Biochemist: Which surface of the bacterial toxin RelG does this nanobody cover?

The target sequence is: MSYTLIYSEQSLRQLKKLDKAVSTRIRKYLRKIESLEEPRYRGKALSQNLRGFWRYRVGDYRILCEIDDNKLIIVAIDIEHRKKIYKK

The starting nanobody is: EVQLVESGGGVVQPGGSLRLSCAASGFTISEYLMYWYRQAAGIERELIARISQFGIKLYVDSVKGRFTISRDNSENTMYLQMNSLRAEDTGLYYCAKTESPTSYSDDNLIWGQGTLVTVSS

Co-folded model of the target and the binder:
Amino acid sequence: MSYTLIYSEQSLRQLKKLDKAVSTRIRKYLRKIESLEEPRYRGKALSQNLRGFWRYRVGDYRILCEIDDNKLIIVAIDIEHRKKIYKK
Amino acid sequence: EVQLVESGGGVVQPGGSLRLSCAASGFTISEYLMYWYRQAAGIERELIARISQFGIKLYVDSVKGRFTISRDNSENTMYLQMNSLRAEDTGLYYCAKTESPTSYSDDNLIWGQGTLVTVSS
Repeated sequence: MSYTLIYSEQSLRQLKKLDKAVSTRIRKYLRKIESLEEPRYRGKALSQNLRGFWRYRVGDYRILCEIDDNKLIIVAIDIEHRKKIYKK
Repeated sequence: EVQLVESGGGVVQPGGSLRLSCAASGFTISEYLMYWYRQAAGIERELIARISQFGIKLYVDSVKGRFTISRDNSENTMYLQMNSLRAEDTGLYYCAKTESPTSYSDDNLIWGQGTLVTVSS
């Protein structure tokens, strides 16, 4: 089974602010994640009240995703430079 | 002003059901991460369920299959349907929200006052 990638309004705004080459790299990476039978094969789980969210890394950027196995969707919800820390 | 008001708690026998409500005012619940936590005596508050802005639901293992989180955006209210209740489900149940719709940090949640659930024979 494959997932469908969706960008949140916030993540689309964040991508529009990025250099085009960087935005393209992030989009290309996430399309590869979308094609996996298990998107969690890459990236790392978050914990605490962010439990269940998944984090991917592309260059200096971290991408926060929600993954819904029932609807088979991946929602890219936050895209930040690596200095941004997702706290517990 | 922002308010979260829980209701629906009570005393129920093991195996029984309760439906908790979290009525929200001062903000639109569909724009935030919304949570249910519970606190038993002598224990820190524990996350039990979350519903995201996109309707994606999370449950901790101890309540999976027994509890259902939902929301009614027209009533600006979140719910927790609790079935097959056990003695260990006894506690004070809180709803909570993130500080802002774009916050993905758990440093500061905004809490309701709680509603008491007692499961006893």

Structural biologist: It covers a hydrophobic patch on the target's strands, including Leu64, Val75 and Ile77, bordered by acidic Glu66, Asp68 and Asp78. It also reaches the target's loop from Asn49 to Phe53 and a helix at Gln10. All structures and outcomes here are computed, not measured.

Biochemist: In what direction, if any, would T102D+S105T move binding?

Structural biologist: Upward, by prediction. In the binder's CDR3, Thr102 rests against target Gln10. Asp102 keeps that contact, adds a backbone hydrogen bond to it and forms a salt bridge with target Arg13. Binder Thr105 meets target Leu50, where serine has no steady partner. Charge pairing plausibly helps, though this step cannot separate the edits. Both enter the running best.

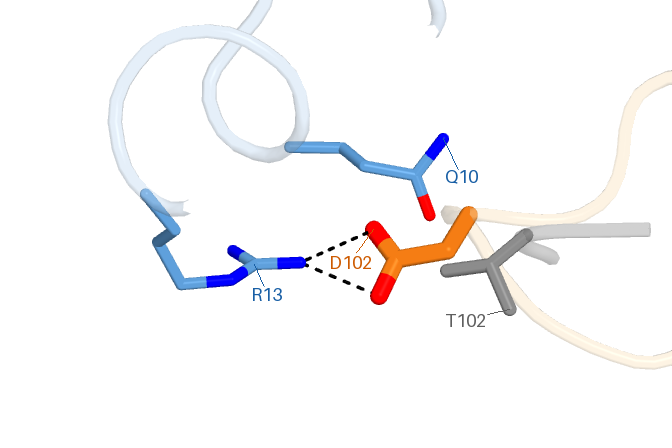
T102D beside target Gln10 and Arg13, with the old side chain gray, the new one orange and target residues blue. The close-ups each come from a single predicted structure, whose polar contacts are dashed; only those that persist from model to model count as bonds in the text.

Biochemist: Is it true that I56F+L58F would leave binding unaffected?

Structural biologist: No, predicted binding drops sharply. In the binder's CDR2, Phe56 trades target Asp68 for Val75, while Phe58 lies more fully against target Arg51 and Gly52. Binder Phe54 loses its backbone hydrogen bond to target Lys71, and CDR3 lets go of target Asn49. The added bulk may unseat the loops. Neither edit is kept.

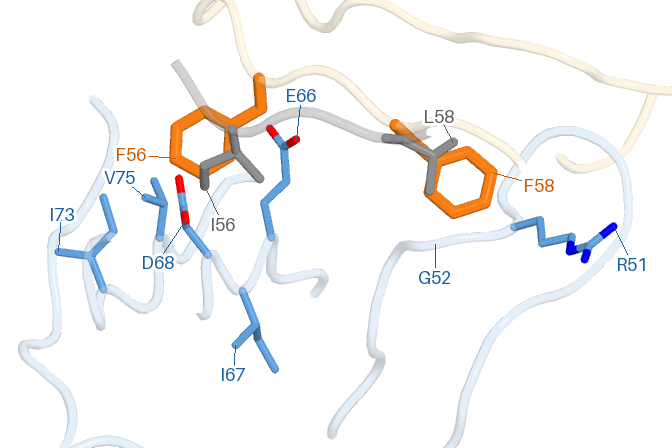
I56F+L58F with target Arg51, Gly52, Glu66, Asp68, Ile73 and Val75.

Biochemist: Predict the consequence of D102Y for target engagement.

Structural biologist: Probably weaker engagement in the model. Tyrosine only grazes target Gln10, giving up the hydrogen bond there and the salt bridge to target Arg13. A neutral ring seems a poor substitute for a carboxylate beside this helix, so the binder keeps Asp102.

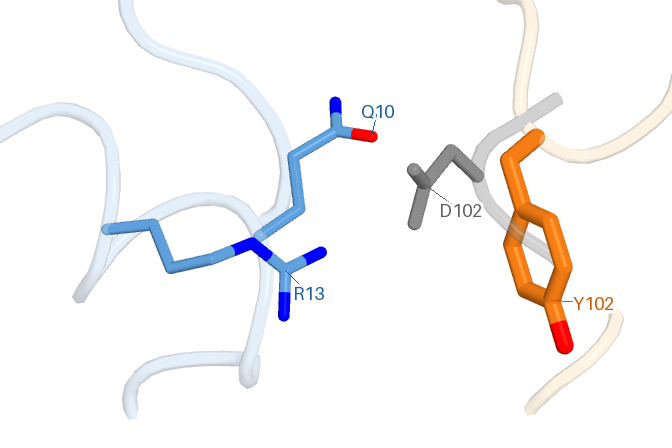
D102Y beside target Gln10 and Arg13.

Biochemist: Which way, if any, would L58Q+D102T move binding?

Structural biologist: Steeply downward in the model. Binder Gln58 makes only glancing contact, as leucine does, while Thr102 has no steady hold on the target's helix. The pose shifts, and binder Tyr104 no longer presses against target Asp78. The missing salt bridge probably contributes, but glutamine may too. The running best stands.

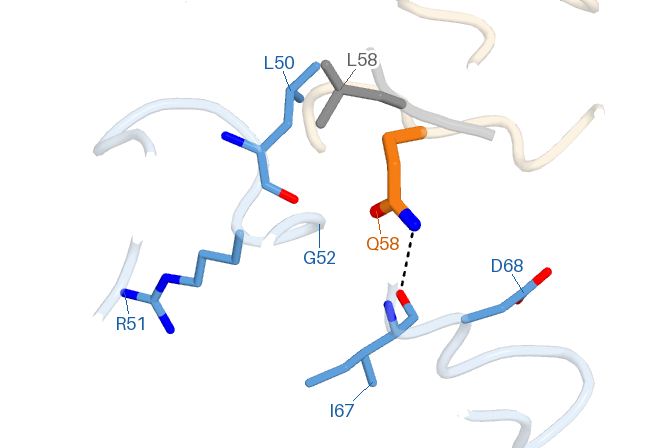
L58Q near target Arg51, Gly52 and Ile67.

Biochemist: Would R50E leave binding unaffected?

Structural biologist: No, binding is expected to fall greatly. Arg50 in the binder's CDR2 hydrogen-bonds to the backbone of target Arg51 and leans on target Phe53. With glutamate, no reliable placement emerges. It cannot donate that bond and adds negative charge facing a partly acidic site, either of which could explain the loss. Arginine stays.

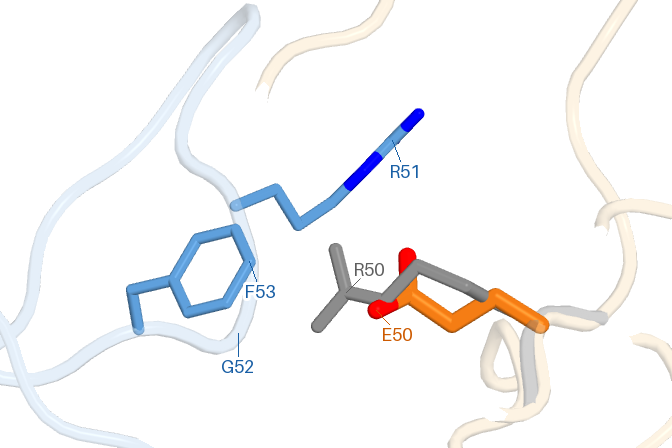
R50E laid onto the earlier pose, with target Arg51, Gly52 and Phe53.

Biochemist: What would I56R+Y104L do to engagement?

Structural biologist: Weaken it severely, by prediction, and the pose becomes uncertain. In the running best, binder Ile56 sits against target Glu66, Asp68 and Ile73. Binder Tyr104 nestles among target Leu50, Phe53, Leu64 and Ile77 and hydrogen-bonds to Asp78. Leucine lacks both ring and hydroxyl, and arginine may fit poorly despite the nearby acids. Both edits are discarded.

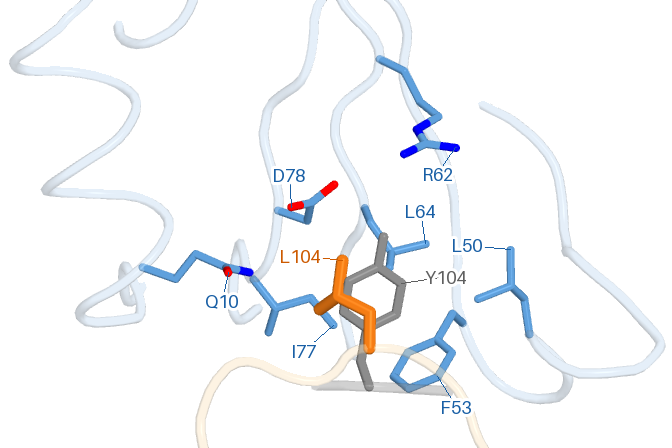
Y104L laid onto the earlier pose, with target Leu50, Phe53, Leu64, Ile77 and Asp78.

Biochemist: In what direction, if any, would R50S+G55L move binding?

Structural biologist: Far downward, by prediction, with no dependable pose. Serine is probably too short to reach the target's Arg51 backbone and Phe53. Binder Gly55 hydrogen-bonds through its backbone to target Lys71, and leucine could distort that part of CDR2. Their shares of the loss are unknown, and neither carries forward.

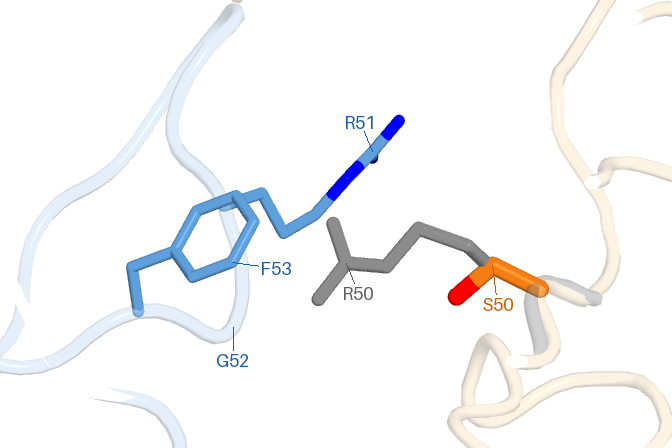
R50S laid onto the earlier pose, with target Arg51, Gly52 and Phe53.

Biochemist: Is it true that D102S would leave binding unaffected?

Structural biologist: No, modelled binding drops. Serine merely brushes target Gln10 and cannot form the salt bridge with Arg13. Since a small neutral residue and a large one both do worse at binder position 102, charge seems to matter more than size. Aspartate remains.

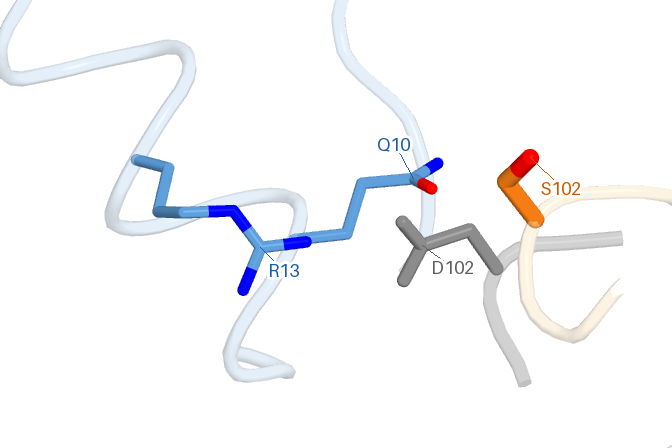
D102S beside target Gln10 and Arg13.

Biochemist: Predict the consequence of L58V+D102N for engagement.

Structural biologist: Much weaker engagement is expected, without a trustworthy pose. Asparagine keeps aspartate's shape but lacks the charge that pairs with target Arg13. Valine shortens a side chain that already scarcely reaches target Arg51 and Gly52. Both may cost something, and the running best is unchanged.

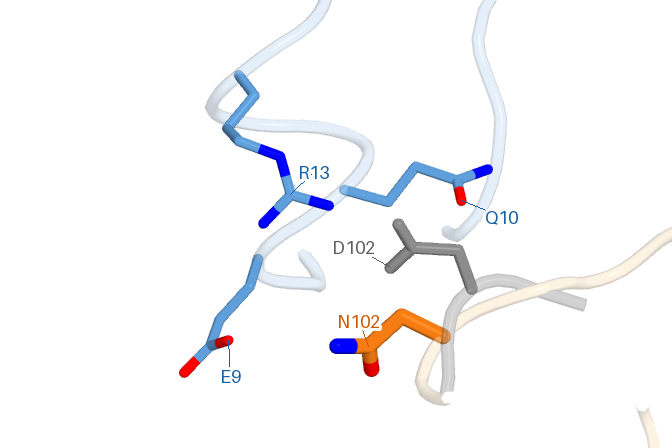
D102N near target Glu9, Gln10 and Arg13.

Biochemist: Which way, if any, would F54V+Y104N move binding?

Structural biologist: Sharply downward, by prediction, leaving no reliable placement. Binder Phe54 covers target Ile6, Ser8 and Val75, while binder Tyr104 covers the patch around target Leu64 and Ile77. Removing both rings probably leaves too little to bury that surface. Neither edit is kept.

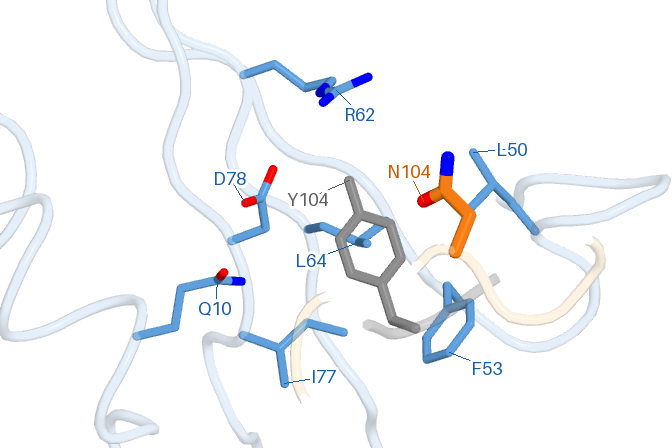
Y104N laid onto the earlier pose, with target Leu50, Leu64, Ile77 and Asp78.

Biochemist: Is it true that L58Y would leave binding unaffected?

Structural biologist: No, predicted binding rises. Where leucine skims target Arg51 and Gly52, tyrosine settles against them, with no other contact gained or lost. A broad, flat ring likely suits an arginine and the exposed backbone of a glycine. Phenylalanine makes similar contacts in I56F+L58F, so the loss there may come from its partner edit or the missing hydroxyl. Tyr58 joins Asp102 and Thr105 in the running best.

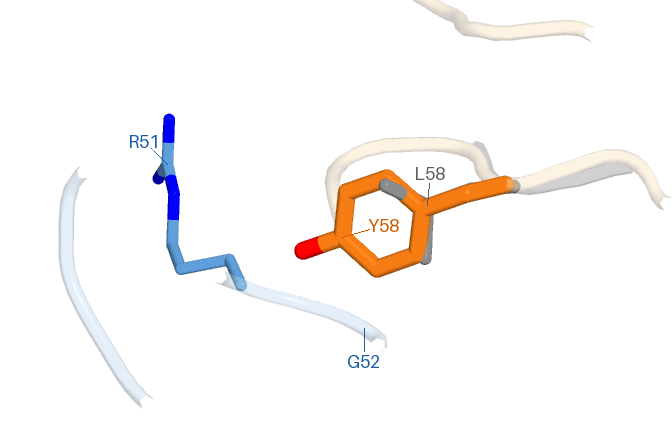
L58Y beside target Arg51 and Gly52.

Biochemist: What would F54T do to engagement?

Structural biologist: It is expected to weaken it. Threonine gains a hydrogen bond to target Glu66 but loses the ring's contacts with target Ser8 and Val75 and the backbone bond to Lys71. Binder Ile56 also slips off target Asp68 and Ile73. New polar contacts apparently do not repay the lost packing, so phenylalanine stays.

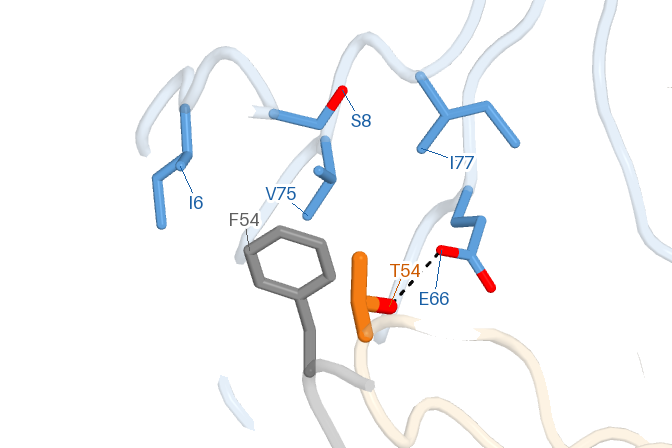
F54T with target Ile6, Ser8, Glu66, Val75 and Ile77.

Biochemist: In what direction, if any, would Y58N move binding?

Structural biologist: Far downward in the model, with the pose unresolved. Short, polar asparagine presumably cannot cover target Arg51 and Gly52 as the ring does. The binder keeps Tyr58.

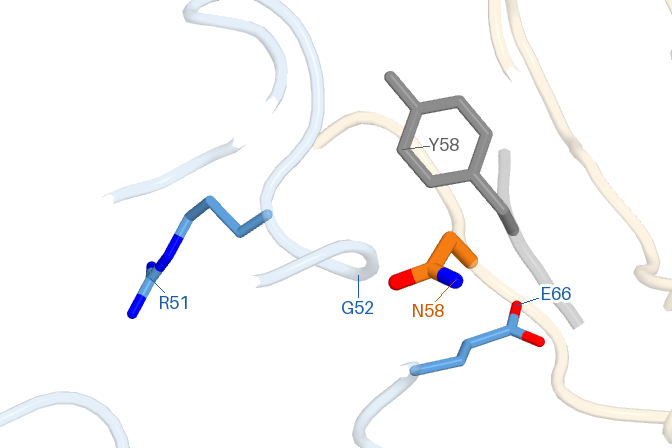
Y58N near target Arg51, Gly52 and Glu66.

Biochemist: Would R50F+Y104H leave binding unaffected?

Structural biologist: No, predicted binding falls steeply and no convincing pose remains. Phenylalanine cannot supply arginine's hydrogen bond to the target's Arg51 backbone, and histidine may be too short to span target Leu64, Ile77 and Asp78. Either could be responsible, and both are dropped.

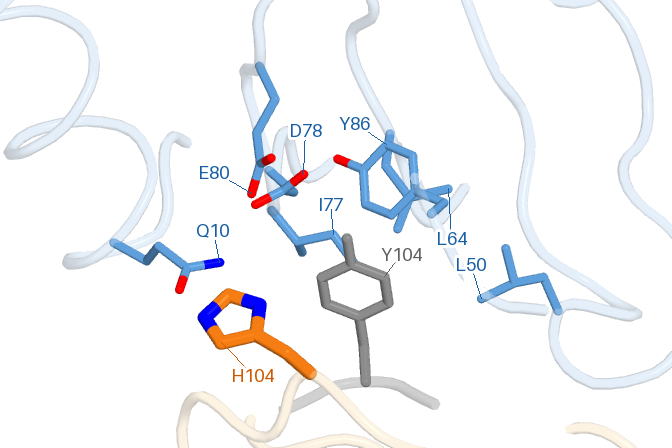
Y104H laid onto the earlier pose, with target Leu50, Leu64, Ile77 and Asp78.

Biochemist: Predict the consequence of Y104E for engagement.

Structural biologist: Far weaker engagement is predicted, with no settled pose. Glutamate would put negative charge among hydrophobic residues and beside target Asp78, likely turning a hydrogen bond into repulsion. This step isolates the importance of binder Tyr104, which stays.

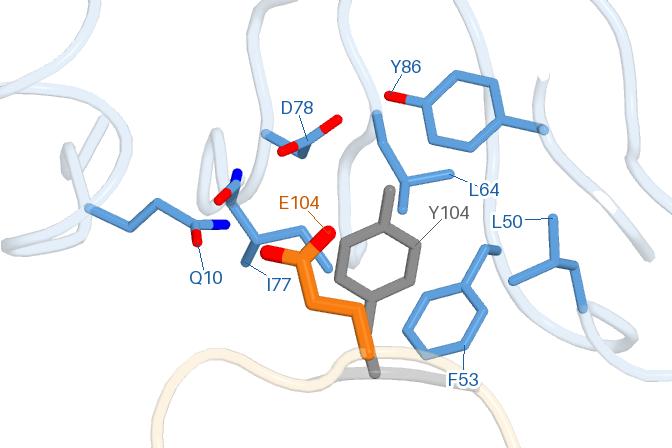
Y104E laid onto the earlier pose, with target Leu50, Leu64, Ile77 and Asp78.

Biochemist: Which way, if any, would I56T+Y58R move binding?

Structural biologist: Strongly downward, by prediction, and placement is uncertain. Threonine offers target Ile73 less nonpolar surface, while arginine replaces the ring with a like charge near target Arg51. Both are plausible costs, and the running best stands.

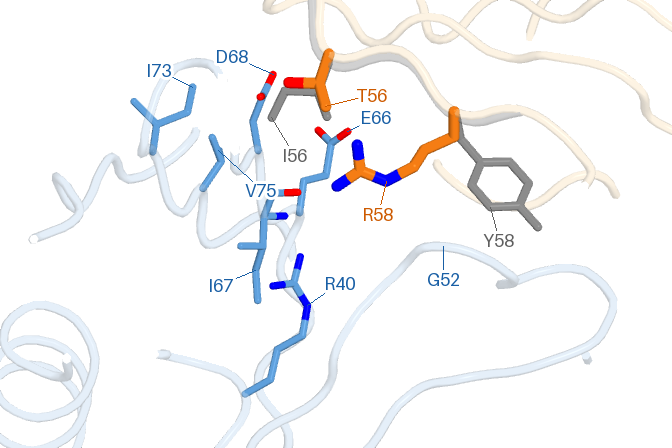
I56T+Y58R laid onto the earlier pose, with target Gly52, Glu66, Asp68 and Ile73.

Biochemist: Is it true that D102L+D106N would leave binding unaffected?

Structural biologist: No, computed binding drops. Binder Asn106 extends its contact from target Asn49 to Gln48 and Leu50, hydrogen-bonding to the latter's backbone. Binder Leu102 still touches target Gln10 but forfeits the salt bridge to Arg13, which may outweigh those gains. Neither edit is retained.

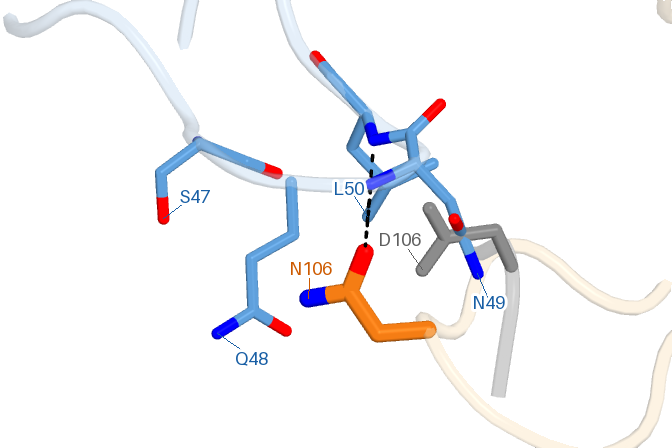
D106N with target Gln48, Asn49 and Leu50, the old binder laid onto the new pose.

Biochemist: What would L33I+E99A do to engagement?

Structural biologist: Strengthen it, by prediction. Binder position 33, in CDR1, only grazes target Phe53 either way, and position 99, in CDR3, has no steady partner, so their own contacts do not explain this. Elsewhere, binder Ser103 and Tyr104 gain hydrogen bonds to the backbones of target Lys88 and Lys87, while binder Thr105 leaves target Leu50. CDR3 may be settling differently. Both edits are kept.

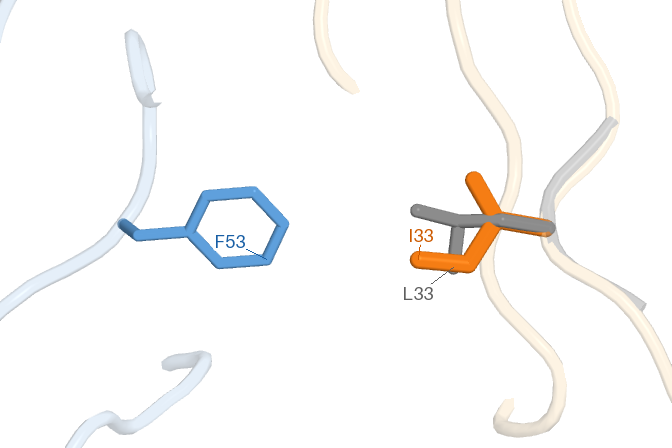
L33I beside target Phe53.

Biochemist: Which design is best overall?

Structural biologist: The one carrying L33I+L58Y+E99A+T102D+S105T, with a confidently modelled interface and far better predicted binding than the start.

Its sequence is: EVQLVESGGGVVQPGGSLRLSCAASGFTISEYIMYWYRQAAGIERELIARISQFGIKYYVDSVKGRFTISRDNSENTMYLQMNSLRAEDTGLYYCAKTASPDSYTDDNLIWGQGTLVTVSS

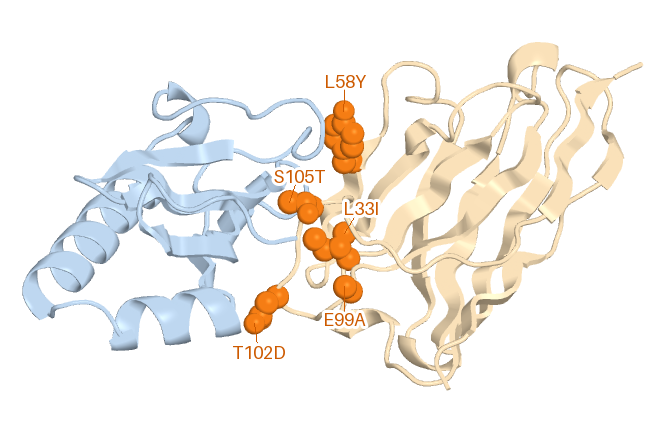
The final complex, with the target pale blue, the binder pale orange and side chains that differ from the start as orange spheres.

Biochemist: What does this target want from a binder?

Structural biologist: The predictions favor aromatic cover for the target's strands, from binder Phe54 and from Tyr104, which also hydrogen-bonds to target Asp78. For the target's loop at Arg51 to Phe53, they favor a long hydrogen-bond donor, binder Arg50, and a broad ring, Tyr58. Opposite target Arg13, they favor acidic Asp102. Binder Gly55 and Ile56 seem worth keeping, though neither is tested alone. The predictions disfavor shrinking the rings, neutralizing binder position 102, and placing acids at binder positions 50 or 104.